User: The target is a BLUF domain-containing protein from Hymenobacter, possibly just one domain of it. Its sequence is: MSYHCIVFVSTATIEFGEAELLKLLTQAWALHQEHGITGMMAYSNGRFLQVLEGSQAAVQSVYNNIAADLRHGKLEKLADGPVPHREFAEWHMGFATPPGSRVQLPGFLPLVNLPAAGQIRQLLHDFLALSEEPVR

The starting binder is a nanobody: QVQLQESGGGLVQAGGSLRLSCAASGISISGAPLAWYRQTPGKQRERIAIIIASFLIKYVDSVKGRFTISRDDAKNTMYLQMNSLIPEDTAVYYCNLRLFRGGSSEEFWGRGTQVTVSS

Predicted structure:
């Protein structure tokens, strides 16, 4: 049996504080549990990165719902294809946080504690690092 | 067969400019994270620029303001514009493509192109 994975980035049309992100995560968790979706997301500097895993039909359906959400736009897929297993099987959705974040909300995980390995973890790391203004 | 081919390297005087190209065949670069690396003898390859999607771009400090990474997905080509070159930029430059497919990620590398900056 194989799964399907979509990885994409988008630009928020509103500003998301911690309360808005928690509300978004809570809504995503409920929808993903209903459709058998697992995944991870990150938010930084007005941009989202999201990883969705599940059956092809479920992932496409949930992606279409997310794409229609007016709280973001300018979606660009980074991956859309079959995968042999889930990277985030324990998470209907989680929120990766940058190193040094003090966020202590349910479902928010420091990047170093993510279960994913390899290129997906590196992608999340690069996204969070690219969205921060480096000191130099 | 997937192939990445760098071009545009060569010998240039300090203060000069070069534009590197990386043409891909056998695979579409659309959506894929793309990067430039460089390597001097005896050292590990260093990632100097990465572009994710159309807008997420990062450089190492040593090239910021001098180098510009870009992509033309319609031409299946990535570029590196290198301005204000200094002798320390002398290296073999490699393009890199990361493809997220299946449970494994695949990485593809070009053969490299030599850039030599004389003083």
């Amino acid at each position: 049996m194989s799964y399907h994975c979509i990885v994409f980035v988008s630009t928020a049309t509103i500003e998301f504080g911690e309360a808005e992100l928690l509300k978004l995560l809570t809504q995503a968790w409920a929808l993903h549990q209903e459709h058998g979706i697992t995944g991870m997301m990150a938010y930084s500097n007005g941009r989202f990165l999201q990883v969705l895993e599940g059956s092809q039909a479920a992932v496409q359906s949930v992606y279409n719902n997310i794409a229609a959400d007016l709280r973001h736009g300018k979606l660009e897929k980074l991956a859309d294809g079959p995968v042999p297993h889930r990277e985030f099987a324990e998470w209907h959705m989680g929120f990766a946080t940058p190193p040094g974040s003090r966020v202590q909300l349910p479902g928010f995980l420091p990047l170093v504690n993510l279960p994913a390995a390899g290129q997906i973890r590196q992608l999340l790391h690069d996204f969070l690092a690219l969205s921060e203004e480096p000191v130099r | 067969q997937v192939q990445l081919q760098e071009s545009g390297g060569g010998l240039v005087q300090a203060g000069g400019s070069l534009r590197l190209s990386c043409a891909a065949s056998g695979i579409s670069i659309s959506g894929a994270p793309l990067a430039w690396y460089r390597q001097t003898p005896g050292k590990q390859r260093e990632r100097i620029a990465i572009i994710i999607a159309s807008f997420l771009i990062k450089y190492v400090d040593s090239v910021k303001g001098r180098f510009t990474i870009s992509r033309d997905d319609a031409k299946n080509t990535m570029y590196l514009q290198m301005n204000s070159l200094i002798p320390e930029d002398t290296a073999v430059y490699y393009c890199n493509l990361r493809l997220f497919r299946g449970g494994s990620s695949e990485e593809f590398w070009g053969r490299g192109t030599q850039v030599t900056v004389s003083s």

Where does it sit?

Advisor: Its CDR2 and CDR3 loops meet target strands carrying Val9, Arg47, Glu76 and Leu78, and a helix running from Gln119 to Phe127. Numbering is sequential along each chain, not an antibody scheme. All structures and binding outcomes here are computed, with nothing measured in the lab.

User: What does Phe55Asp/Ser105Ala do to the binder?

Advisor: Phe55 in CDR2 lies against target Val9, Arg47 and Glu76, and Ser105 in CDR3 against Gln119. The modelled interface improves, making this design the incumbent, the best so far. Asp55 forms a salt bridge with target Arg47, while Ala105 still touches Gln119. The bridge plausibly outweighs repulsion from nearby Glu76, though neither edit is tested alone.

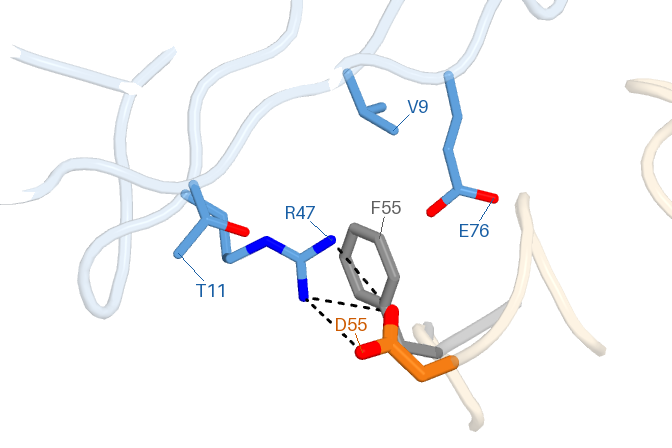
Phe55Asp, with the old side chain gray, the new one orange, and target Val9, Arg47 and Glu76 blue. Only one of the repeated predictions is pictured each time, with dashes for its possible hydrogen bonds; the text counts only contacts that most of the models share.

User: What about Ile52Leu/Phe100Gly?

Advisor: Binder Ile52 contacts target Leu78, Leu123, Asp126 and Leu130; Phe100 covers Gln119, Ile120 and Leu123. The design comes out far behind in the prediction, without a reliable pose. Glycine removes the ring and leucine shifts a branch point, so either could spoil the packing around Leu123.

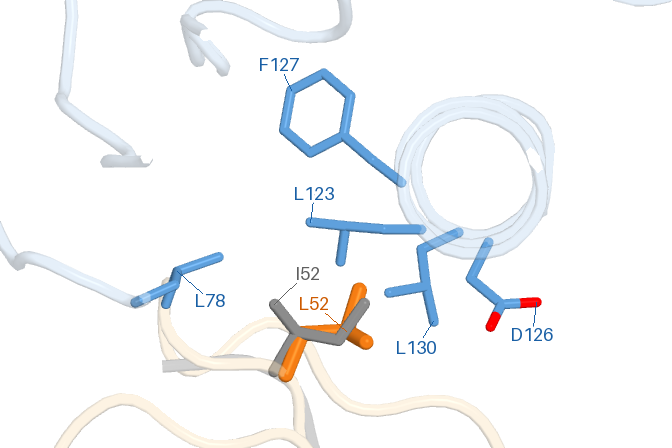
Ile52Leu laid onto the incumbent's pose, with target Leu78, Leu123 and Phe127.

User: And Ser54Tyr?

Advisor: Ser54 in CDR2 hydrogen-bonds to target Glu76 through both backbone and side chain. The modelled interface deteriorates sharply. No trustworthy pose emerges, but a bulky ring probably cannot fit where this loop hugs the strand.

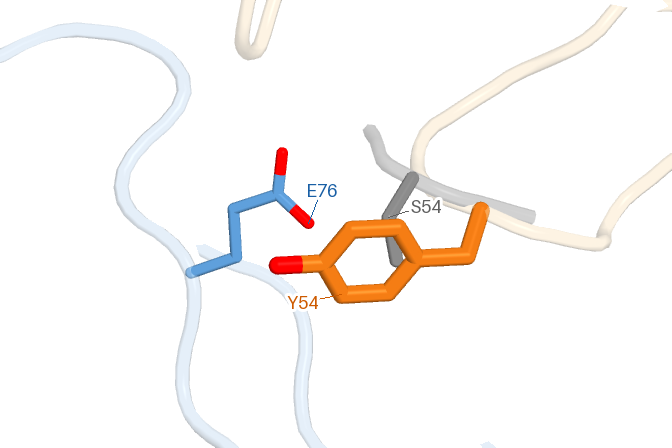
Ser54Tyr beside target Glu76.

User: How does Leu56Glu/Ala105Ser fare?

Advisor: Leu56 in CDR2 rests on target Arg47 and Phe127, and Ala105 on Gln119. The predicted effect is negative, and the pose becomes uncertain. Glutamate might seem a natural partner for arginine, but burying its charge against Phe127 is probably costly. Restoring serine may also contribute.

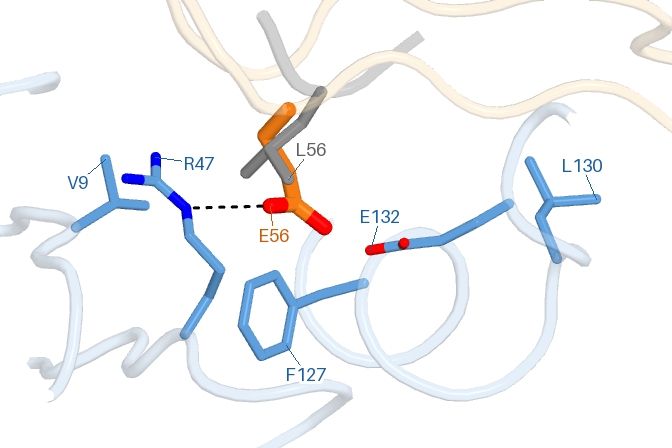
Leu56Glu near target Val9, Arg47 and Phe127.

User: What happens with Arg98Leu?

Advisor: Arg98 in CDR3 hydrogen-bonds to target Gln119 and forms a salt bridge with Asp126. This design falls behind in the prediction and has no dependable pose. Leucine can make neither polar interaction, which seems to matter in this incumbent.

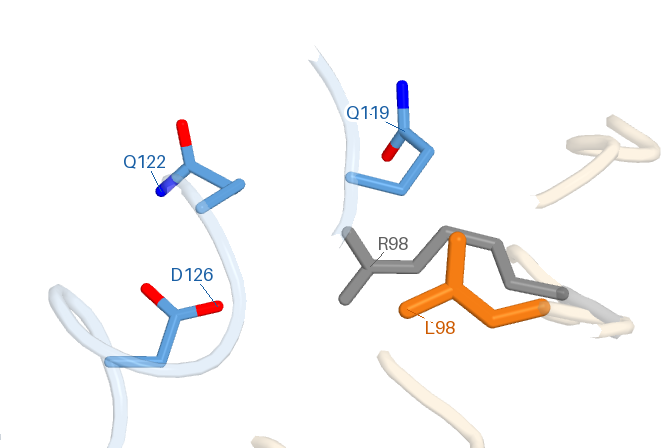
Arg98Leu with target Gln119, Gln122 and Asp126.

User: And Leu56Gln/Lys58Arg?

Advisor: Leu56 sits on target Arg47 and Phe127, while Lys58, also in CDR2, leans on Leu130. The modelled interface deteriorates, leaving the binder's placement unclear. Even an uncharged polar group may suit position 56 poorly, although the bulkier arginine could share the blame.

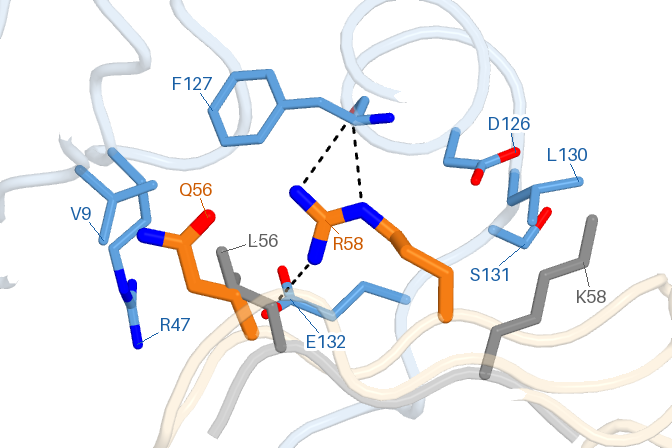
Leu56Gln/Lys58Arg near target Arg47, Phe127 and Leu130.

User: What about Ser54Asp/Ser104Tyr?

Advisor: Ser54 has its hydrogen bonds to target Glu76, and Ser104 in CDR3 only grazes Gln119. The prediction is about level, so the incumbent stays. Asp54 keeps the backbone bond despite facing a like charge, and Tyr104 reaches target Pro84. Binder Asp55 trades its salt bridge to target Arg47 for a backbone hydrogen bond. Gains and losses may cancel, and small size seems more important at 54 than the hydroxyl.

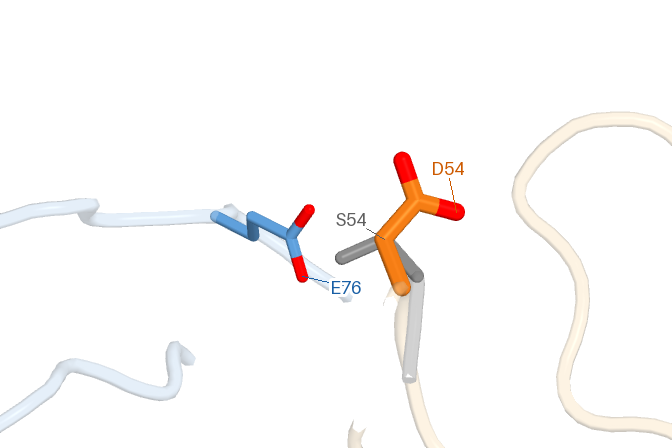
Ser54Asp beside target Glu76.

User: How about Leu56Glu/Phe100Glu?

Advisor: Leu56 contacts target Arg47 and Phe127; Phe100 contacts Gln119, Ile120 and Leu123. The predicted effect is strongly negative, with no convincing pose. Both edits put charge against greasy surfaces. The drop exceeds that of the earlier Leu56Glu design, suggesting that losing the ring adds to the damage.

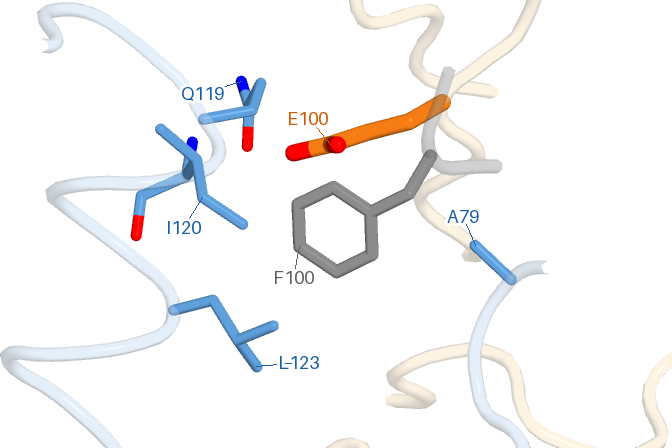
Phe100Glu laid onto the incumbent's pose, with target Gln119, Ile120 and Leu123.

User: What does Leu56Ile/Ile57Thr do?

Advisor: Leu56 lies on target Arg47 and Phe127, while Ile57 just brushes Leu130. The design comes out ahead in the prediction and becomes the incumbent. Ile56 keeps both partners, and Thr57 has no lasting contact. Binder Ile52 moves from Leu78 to Phe127, and Lys58 leaves Leu130 to hydrogen-bond with Phe127's backbone. In CDR3, Gly103 gains a backbone bond to target Ile120. The pair may seat the loops better, but the credit cannot be divided.

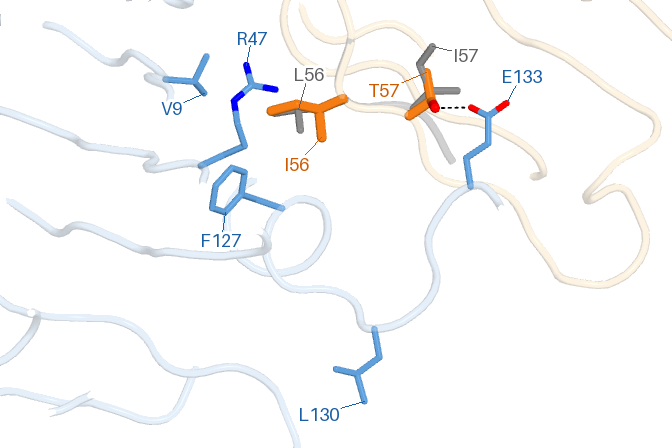
Leu56Ile/Ile57Thr with target Arg47, Phe127 and Leu130.

User: And Asp55Glu/Ser104Lys?

Advisor: Asp55 pairs with target Arg47, close to Glu76, and Ser104 hardly meets Gln119. The modelled interface deteriorates. Glu55 bridges to target Lys74 instead, Lys104 finds no stable partner, and binder Gly103 loses its bond to Ile120. The longer acid may fit less well, though the lysine could be what disturbs CDR3.

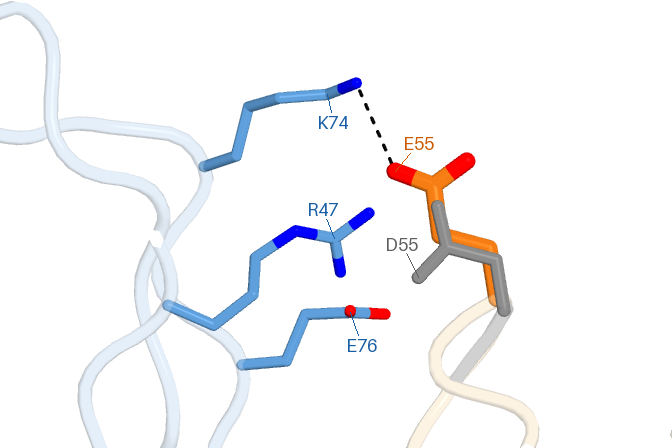
Asp55Glu among target Arg47, Lys74 and Glu76.

User: What about Gly103Ala?

Advisor: Gly103 touches the target through its backbone hydrogen bond with Ile120. The predicted effect is positive, and this design takes over as incumbent. Ala103 keeps the bond and nestles against target Glu87 and Ile120, while binder Pro33 now meets Leu123. The methyl group probably fills a small gap and may stiffen the loop.

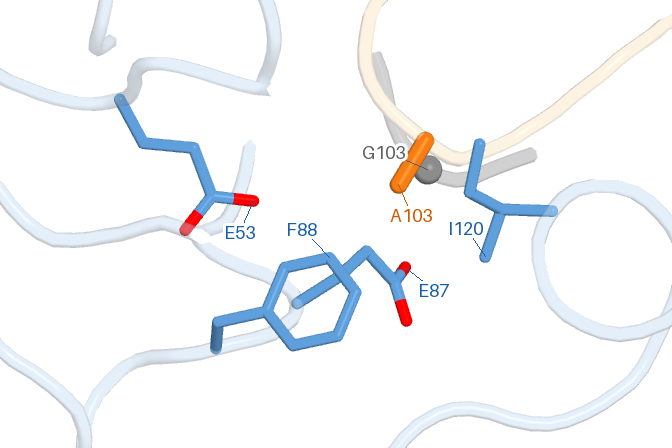
Gly103Ala with target Glu87, Phe88 and Ile120.

User: How does Tyr59His do?

Advisor: Tyr59 in CDR2 has no consistent target contact. The modelled interface is essentially unchanged, and the edit is not kept. His59 and binder Lys64 both reach target Glu133, but contacts near this presumably mobile chain end seem to add little.

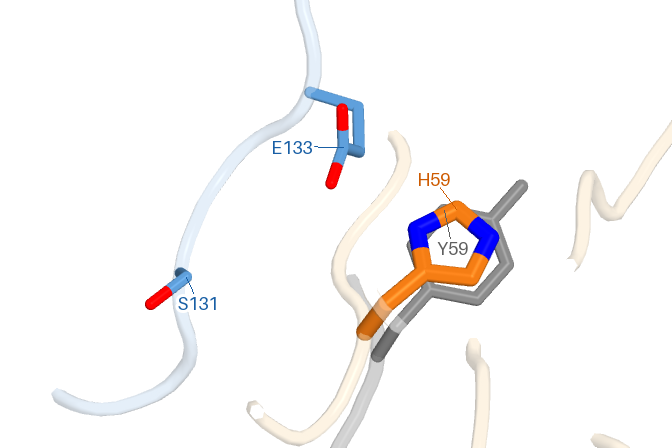
Tyr59His near target Ser131 and Glu133.

User: And Phe100Tyr/Ser104Ile?

Advisor: Phe100 covers target Gln119, Ile120 and Leu123; Ser104 now has no regular partner. The design draws level in the prediction, leaving the incumbent in place. Tyr100 preserves the packing and hydrogen-bonds to Gln119's backbone, while Ile104 touches target Glu87. The ring appears to do the work, as the new bond may merely replace one to water.

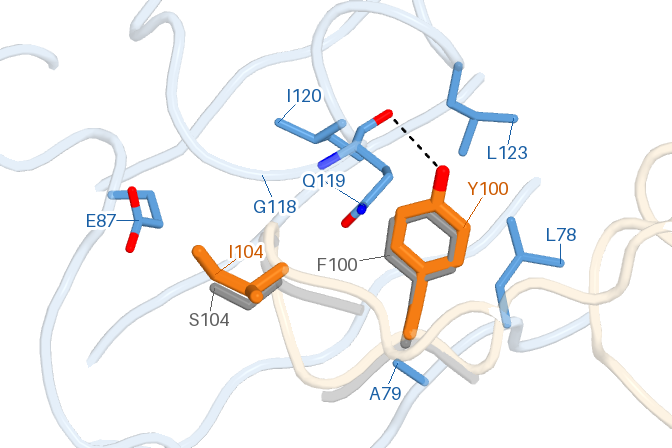
Phe100Tyr/Ser104Ile with target Glu87, Gln119, Ile120 and Leu123.

User: What about Pro33Val/Phe100Tyr?

Advisor: Pro33 in CDR1 touches target Leu123, as does Phe100, which also meets Gln119 and Ile120. The predicted effect is neutral, so neither edit is retained. Val33 extends to target Leu78 as well, and Tyr100 repeats its bond to Gln119's backbone. Both seem to preserve the existing hydrophobic fit.

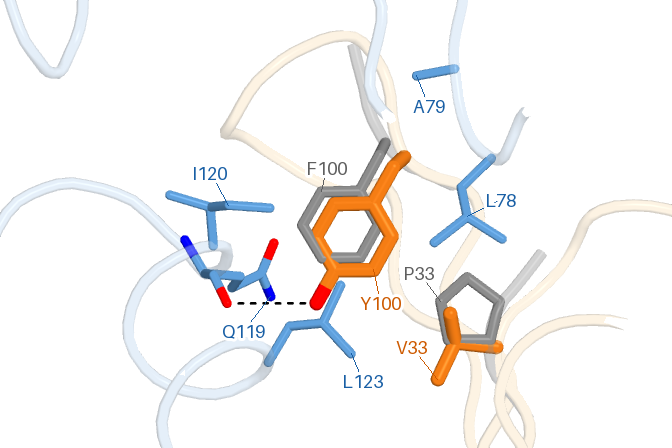
Pro33Val/Phe100Tyr with target Leu78, Gln119 and Leu123.

User: And Pro33Trp/Ser104Tyr?

Advisor: Pro33 rests on target Leu123, and Ser104 is free of steady contact. This design comes out behind in the prediction. Trp33 spreads across target Gln122, Leu123 and Asp126, and Tyr104 finds no partner. Binder Ala103 loses both its bond and its packing with Ile120. Since an earlier design tolerates Tyr104, the likelier cause is tryptophan wedging CDR3 away.

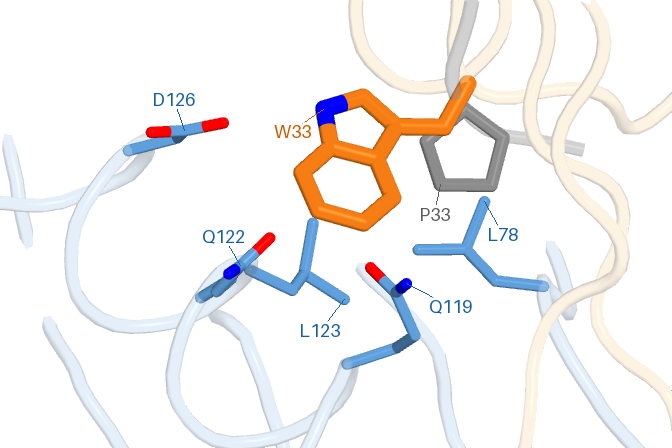
Pro33Trp against target Gln122, Leu123 and Asp126.

User: What does Arg98Leu/Arg101Tyr do?

Advisor: Arg98 now lies against target Gln119 and bridges to Asp126; Arg101 in CDR3 skims Val83. The modelled interface holds about steady, and the incumbent remains. Leu98 still meets Gln119, and Tyr101 scarcely reaches Val83. Ala103's backbone bond disappears, while the binder's own Arg47 and Asp61 gain hydrogen bonds to target Gln122 and Ser131. The contacts don't settle why Arg98Leu is tolerated this time; the intervening edits or Tyr101 may compensate.

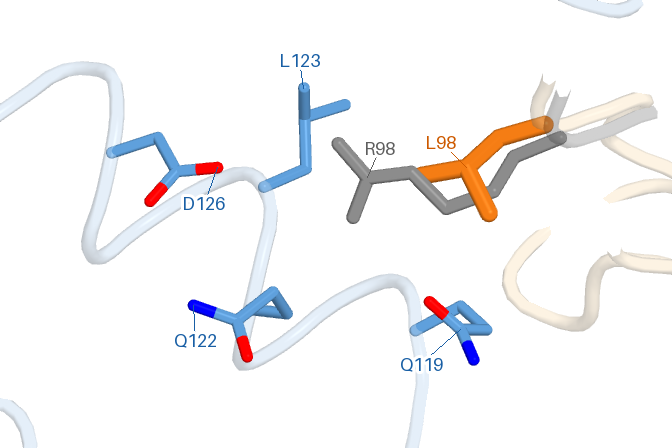
Arg98Leu near target Gln119, Leu123 and Asp126.

User: Which design is best overall?

Advisor: The one carrying Phe55Asp/Leu56Ile/Ile57Thr/Gly103Ala/Ser105Ala. It comes out far ahead of the start in the prediction, with moderate confidence in its modelled interface. Its sequence is: QVQLQESGGGLVQAGGSLRLSCAASGISISGAPLAWYRQTPGKQRERIAIIIASDITKYVDSVKGRFTISRDDAKNTMYLQMNSLIPEDTAVYYCNLRLFRGASAEEFWGRGTQVTVSS

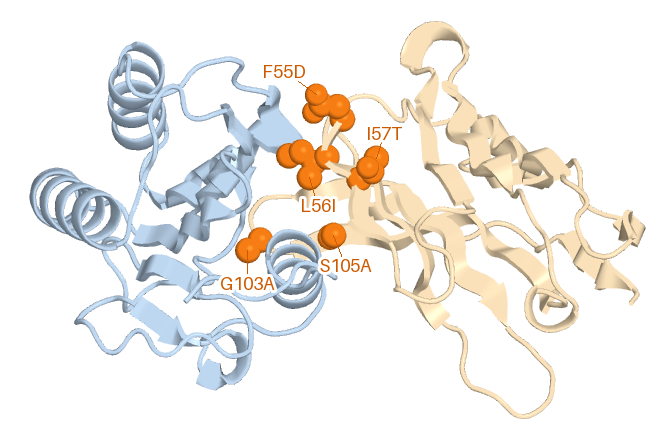
The final complex, with the target pale blue, the binder pale orange and side chains that differ from the start as orange spheres.

User: So what does this target want from a binder?

Advisor: The predictions favor hydrophobic cover of the target's Leu78, Ile120, Leu123 and Phe127. The binder supplies it with Ile52, an aliphatic residue at 56, preferably isoleucine alongside Thr57, and phenylalanine or tyrosine at 100. Alanine at 103 adds a close fit against Ile120, and proline or valine suits 33.

Around that patch, they favor a small residue at 54 whose backbone bonds to target Glu76, and aspartate at 55 facing target Arg47. Lys58 bonds to Phe127's backbone. The binder's Arg47 and Arg98 pair with target Asp126, and Arg98 is worth keeping, although its importance depends on context.

They argue against bulky rings at 33 and 54, polar residues at 56, and glycine or an acid at 100, though most of that evidence comes from paired edits. Extra contacts from binder positions 59 and 104 bring no predicted gain.